A binder for an exposed protein surface has to shield nonpolar side chains from water without stranding the charged and polar groups beside them. The site considered here, on the Streptomyces UPF0434 protein GCM10010515_62090, poses this problem with leucines, isoleucines and prolines set among charged residues, largely in loops.

The target sequence is: MNPDDPLLRILACPLDKGPLHLLAEEPGGGDALYNPRLRRRYPIVDGIPQLLPSSGEQVTEEEHEELLSRLSADGDPGAPRRGPRTPGATGA

The starting design, an 81-residue minibinder, is: SPISAKELKNVIKKLIKMDSKKEMLKELEKLEKKYKDEKDDALYQLIKLMIKMVKNPKISIKEVKEHFNVFADSLDIALNQ

In silico complex, binder last:
């Protein structure tokens, strides 16, 4: 699903009826729609969002915090936690 | 002019009472043709998604109706925002 797809403005979570956010997975993964309030991920299969209540998957607390940081403009730290520099470089 | 969320919701309520995908597809394709110039419209894209689901042989008519109910709820929320 394209991140600019107008559907993202109207598709709602089947459980709480709140907004969903596109997760564009890394290469090798599939796209999904995410509910950060309930920590549920709904897969997109063959371009079709699987938005039935039974299709959602819970994410771990650790994964949720990472996803929330990526999705929130106010929560984005403005720089990556590790940055382009490797941790070994800071040891100098 | 673009399709209204109220009009599409009413069509969805009609679709979920139908007993065949062929009937559903006929109604949806009529809407798609009517609004073909509204490609950037979210409701037009929802019509196209619904057509894709109806045409998918792996998705039963019962499952199509379940998805369509979710879409109707989404439209209600958008209308009240």

All structures here are computed, as is every judgment of whether binding strengthens, weakens or holds. Each trial makes its substitutions in the parent, the best binder so far.

## Trial 1: D73W

Binder D73, in helix 4, forms a salt bridge with target K17. The D73W variant is predicted to associate with the target less readily than the parent. Tryptophan packs against target P14 and K17, while binder H67 loses target Q50 and binder V70 loses P14. The new packing probably does not repay the loss of the charge pair and these nearby contacts.

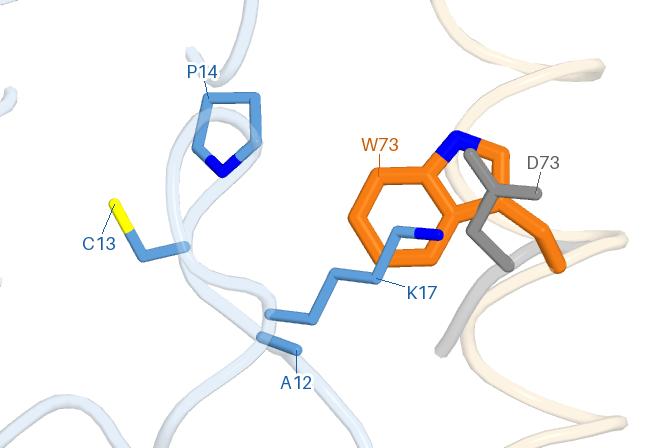
D73W beside target P14 and K17, with the old side chain gray, the new one orange and target residues blue. Dashes in these pictures mark polar contacts in a single prediction; the text counts only contacts that most of the models share.

## Trial 2: E66I

Binder E66, also in helix 4, rests against target L52. With E66I introduced, predicted affinity falls. Isoleucine still meets L52, and binder H67 trades its packing on target Q50 for a hydrogen bond to the backbone of target L51. A nonpolar partner might seem to suit a leucine better, and the contacts do not explain the decline.

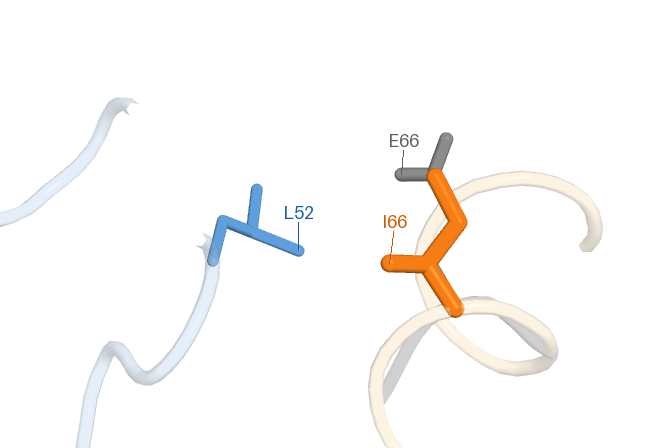
E66I beside target L52.

## Trial 3: L46F+I77V

Binder L46, in helix 3, touches target L7 and I10, and binder I77, in helix 4, lies against target K17. All told, the L46F+I77V variant is expected to bind no differently. Phenylalanine extends to target L11, valine retains K17, and binder V70 gains target L51. Both positions stay nonpolar, which may explain the tolerance. The parent is kept.

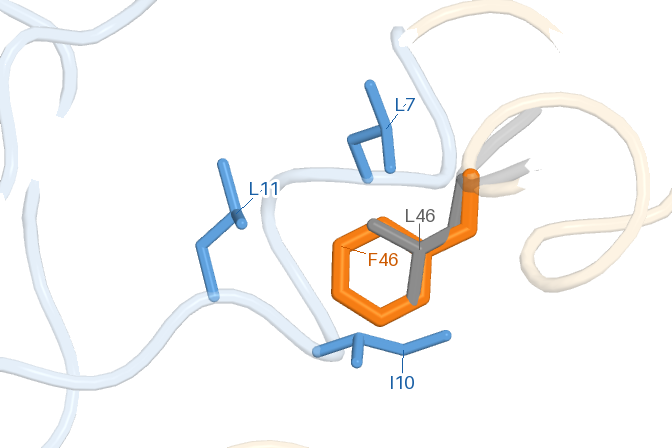
L46F with target L7, I10 and L11.

## Trial 4: D41F+S74E

Binder D41, in a loop, only grazes target P6, and binder S74, in helix 4, lightly brushes target I10 and A12. The prediction places D41F+S74E below the parent. Phenylalanine remains at the fringe, while glutamate packs on target L11 and A12 and hydrogen bonds to the A12 backbone. An exposed ring or a partly buried charge could be costly, but the two effects cannot be separated.

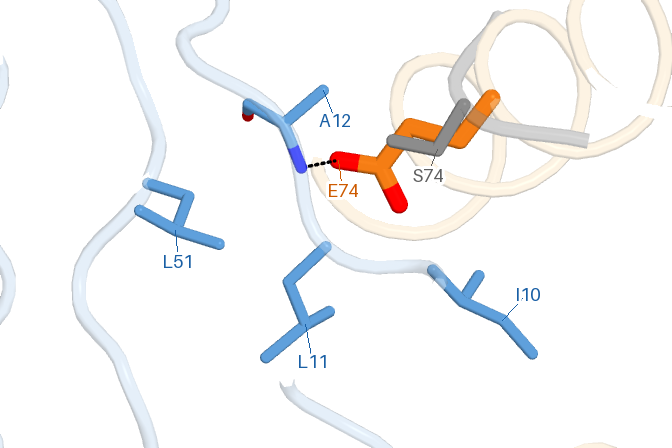
S74E with target I10, L11, A12 and L51.

## Trial 5: A78Y

Binder A78, in helix 4, has no lasting contact with the target. The A78Y variant is predicted to associate more readily than the parent. Tyrosine reaches target I10, which also gains binder L43 and S74 as partners while losing binder L46. Better coverage of this isoleucine, partly through neighbouring residues, is a plausible cause. A78Y is carried forward.

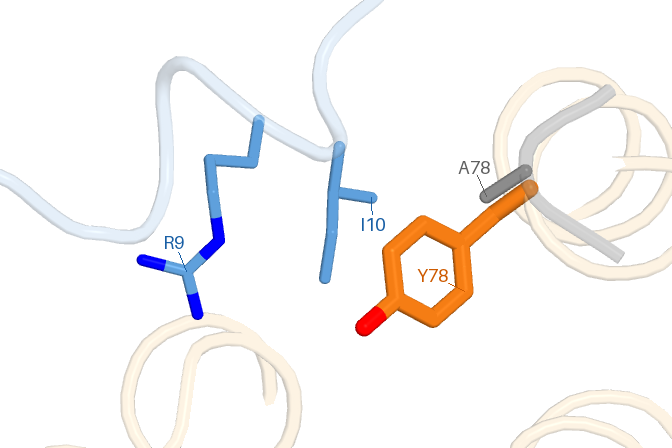
A78Y beside target R9 and I10.

## Trial 6: A42L+I77N

Binder A42, in helix 3, sits against target P6 and I10, and binder I77 against target K17. With A42L+I77N introduced, computed affinity falls sharply. Leucine keeps the same partners and asparagine hydrogen bonds to the K17 backbone, but binder L43 loses I10 and binder H67 loses target Q50. Crowding at position 42 or the loss of nonpolar surface at 77 could be responsible.

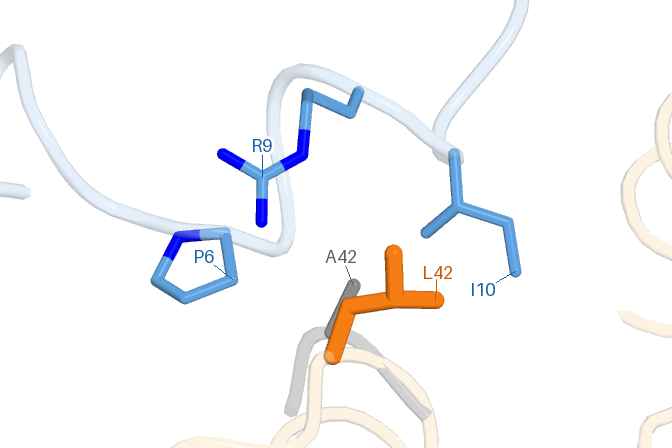
A42L with target P6, R9 and I10.

## Trial 7: L49N

Binder L49, in helix 3, bridges target L7, I48 and P49. The L49N variant is expected to bind far more weakly. Asparagine retains only L7. Binder Q45 loses L7, binder K52 loses its hydrogen bond to the backbone of target D46, and binder V70 shifts from target P14 to L51. A shorter, polar side chain probably cannot fill this nonpolar patch, and the surrounding interface loosens.

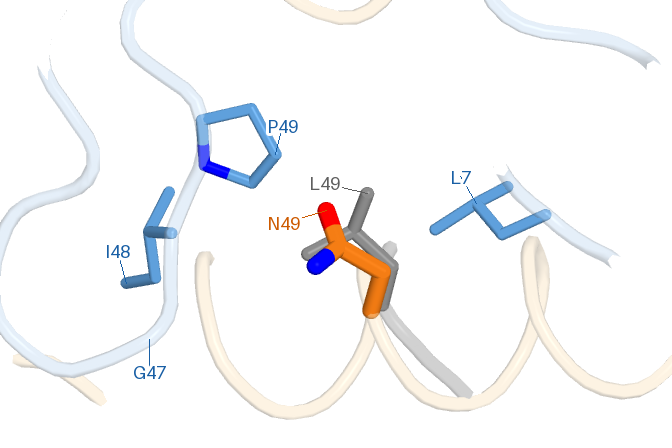
L49N with target L7, I48 and P49.

## Trial 8: K52Y

Binder K52, in helix 3, packs on target I48 and hydrogen bonds to the backbone of target D46. The prediction puts K52Y level with the parent. Tyrosine makes both interactions, and binder V70 gains target L51. A long nonpolar body with a hydrogen bond donor at its tip appears to serve whether charged or not. Lysine stays.

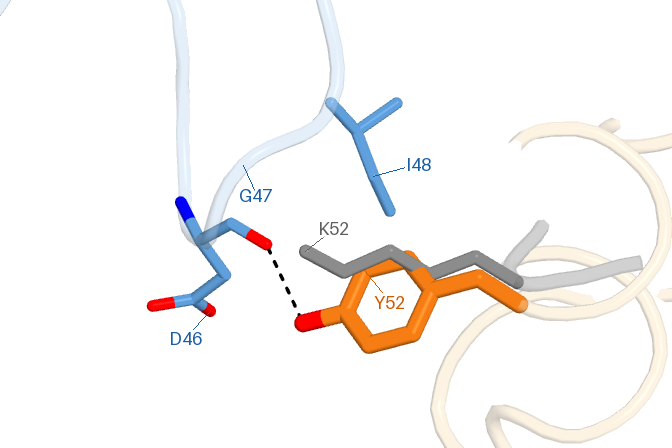
K52Y with target D46, G47 and I48.

## Trial 9: D40H

Binder D40, in a loop, makes only glancing contact with target P6. The D40H variant is predicted to associate as readily as the parent. Histidine is just as peripheral, so its different chemistry probably matters little. It is not adopted.

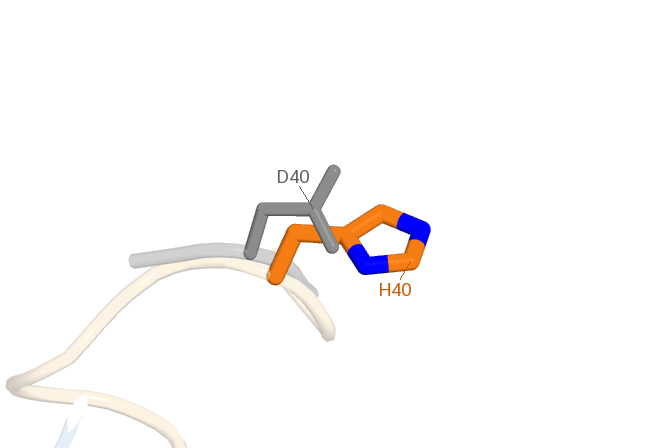
D40H, with no target residue close enough to be drawn.

## Trial 10: A42P+S74F

Binder A42 touches target P6 and I10, while binder S74 now packs on I10 and hydrogen bonds to the backbone of target A12. With A42P+S74F introduced, predicted affinity rises. Proline adds target R9 to the partners of position 42, and phenylalanine spans target L11, A12 and L51. Binder H67, V70 and F71 lose target Q50, P14 and L11, respectively.

Proline is often accommodated near the start of a helix, as here, and an aromatic ring can cover nonpolar surface beyond the reach of serine. Either could contribute, and both join A78Y in the new parent.

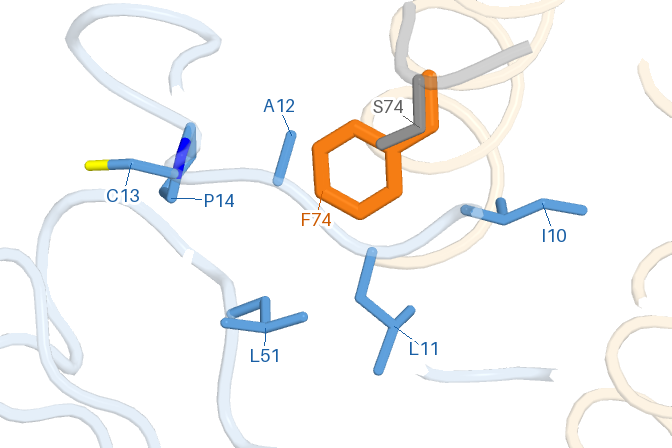
S74F with target L11, A12 and L51.

## Trial 11: K14A+F74D

Binder K14, in helix 1, makes no sustained target contact, whereas binder F74 covers target L11, A12 and L51. The K14A+F74D variant is expected to bind no differently. Alanine stays clear of the target. Aspartate touches target I10 and forms a salt bridge with target K17, while binder F71 regains L11 and binder L75 reaches I10. These interactions may compensate for the missing ring. The parent is unchanged.

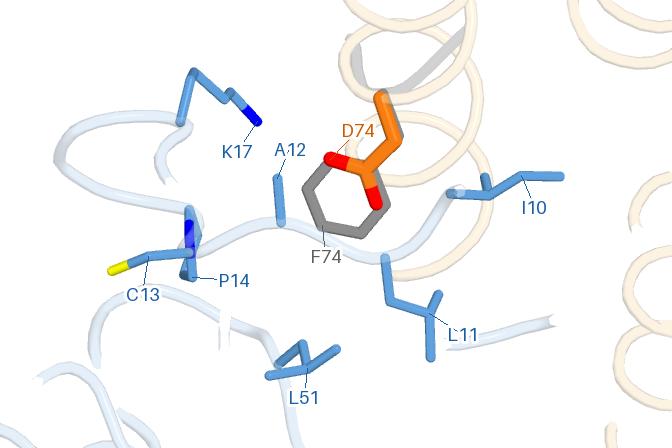
F74D with target I10, L11, A12 and K17.

## Trial 12: Y78V

Binder Y78 lies against target I10. The prediction places Y78V level with the parent. Valine scarcely reaches I10 and binder L43 loses it, but the backbone of binder D40 gains a hydrogen bond to target R9. That bond may offset the lost packing, and the ring seems dispensable in this parent. Tyrosine is nevertheless retained.

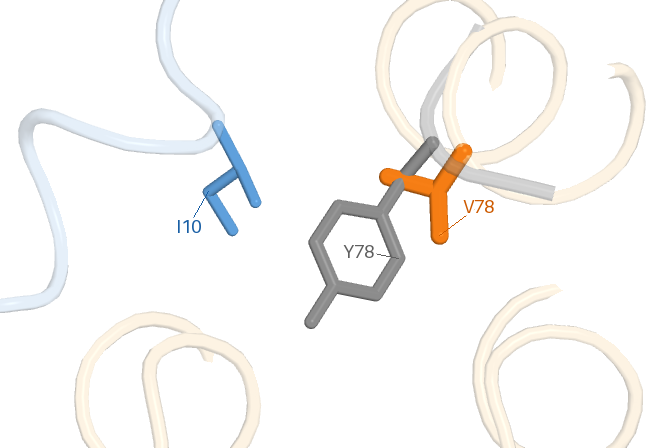
Y78V beside target I10.

## Trial 13: K39R+F74D

Binder K39, in a loop, skims target P6, and binder F74 contacts target L11, A12 and L51. The K39R+F74D variant is predicted to associate as readily as the parent. Arginine makes no lasting contact, and aspartate packs on target I10, L11 and A12. This time binder D73 pairs with target K17, while binder F71 regains L11 and binder N56 loses target I48. Again, neighbours appear to make up for the ring, and the parent stands.

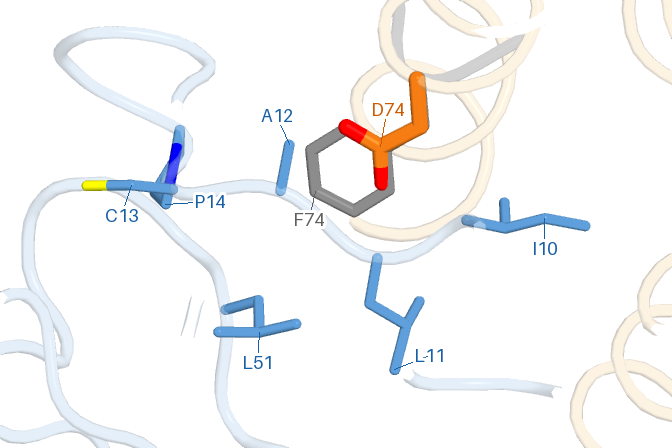
F74D with target I10, L11, A12 and L51.

## Trial 14: K52N+F74L

In this parent, binder K52 only packs on target I48, and binder F74 meets target L11, A12 and L51. With K52N+F74L introduced, computed affinity drops. Asparagine disengages and leucine falls short of L51, while binder N56 loses I48 and binder L43 loses target I10. Since aspartate at 74 is tolerated without reaching L51, the uncovering of I48 is a plausible cause, though neither substitution is tested alone.

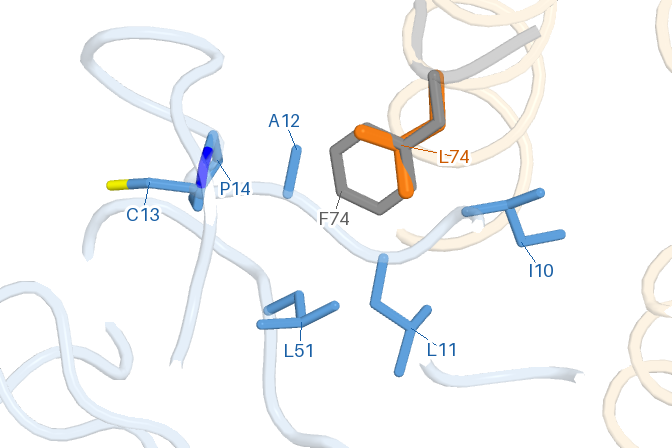
F74L with target L11, A12 and L51.

## Trial 15: D40E+F74M

Binder D40 lightly touches target P6 and R9, and binder F74 rests on target L11, A12 and L51. All told, the D40E+F74M variant is expected to bind no differently. Glutamate remains marginal, and methionine keeps all the partners of the ring, probably because its flexible chain can follow the same surface. Neither is carried forward.

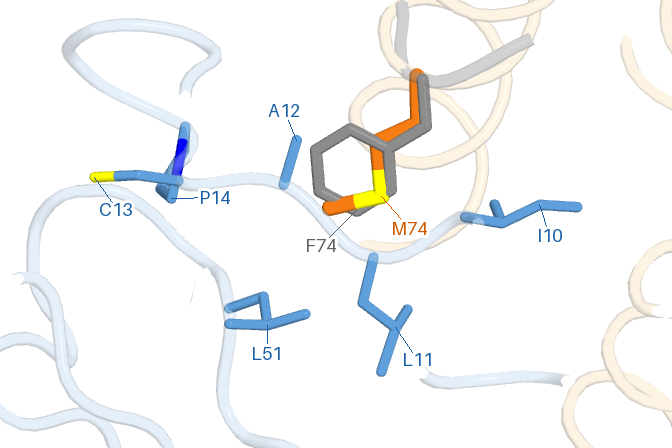
F74M with target L11, A12 and L51.

## Trial 16: Q45S+F74K

Binder Q45, in helix 3, packs on target P6 and L7, and binder F74 on target L11, A12 and L51. The prediction places Q45S+F74K far below the parent. Serine keeps only L7, and lysine touches target I10 and A12. Binder L43 loses I10, binder E63 replaces E66 against target L52, and binder V70 regains target P14. Reduced coverage of P6 or a positive charge near target K17 could account for the decline.

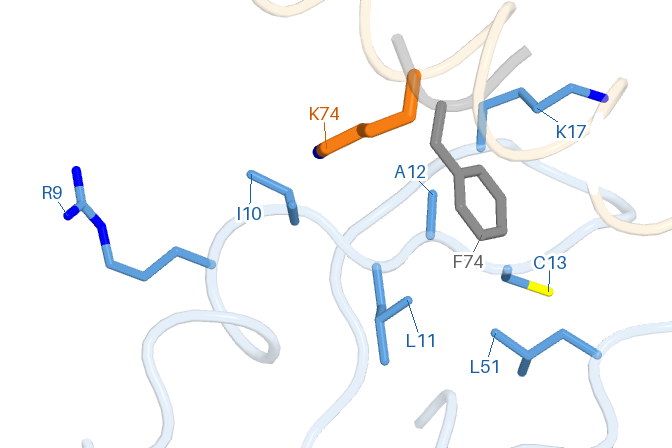
F74K with target I10, A12 and K17.

## Trial 17: L49A

Binder L49 still joins target L7, I48 and P49. The L49A variant is predicted to associate less readily than the parent. Alanine only brushes L7, although the backbone of binder D40 gains a hydrogen bond to target R9 and binder H67 regains target Q50. Together with L49N, this suggests that the position needs enough nonpolar bulk to span the patch.

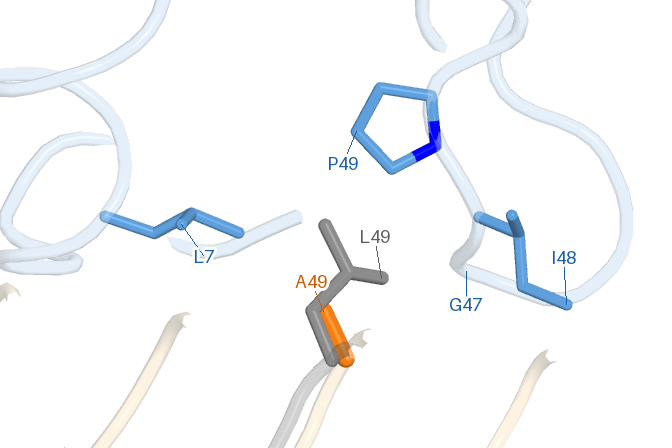
L49A with target L7, I48 and P49.

## What the target asks of a binder

The best design carries A42P+S74F+A78Y and is predicted to bind far more strongly than the starting design, with a confidently modelled interface.

Its sequence is: SPISAKELKNVIKKLIKMDSKKEMLKELEKLEKKYKDEKDDPLYQLIKLMIKMVKNPKISIKEVKEHFNVFADFLDIYLNQ

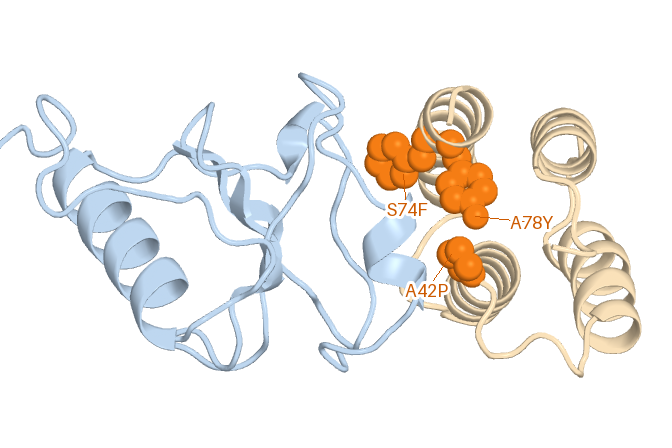
The final complex, with the target pale blue, the binder pale orange and the side chains that differ from the start as orange spheres.

The predictions favor nonpolar coverage of the target by binder helices 3 and 4. The clearest requirement is leucine at binder position 49, against target L7, I48 and P49, where both asparagine and alanine fare worse. Lysine or tyrosine at binder 52 helps cover I48. Binder P42, L43, Q45, L46 and Y78 surround target P6, L7 and I10, although valine can replace the tyrosine. At binder 74, phenylalanine or methionine fits target L11, A12 and L51, and aspartate is tolerated alongside a salt bridge to target K17. The loop positions 39 and 40 appear permissive.

The predictions also favor keeping binder E66 and D73 over isoleucine and tryptophan, so added hydrophobicity is not a general remedy. Also to be avoided are D41F+S74E, K52N+F74L and especially A42L+I77N and Q45S+F74K, though within each pair the responsible substitution remains unresolved.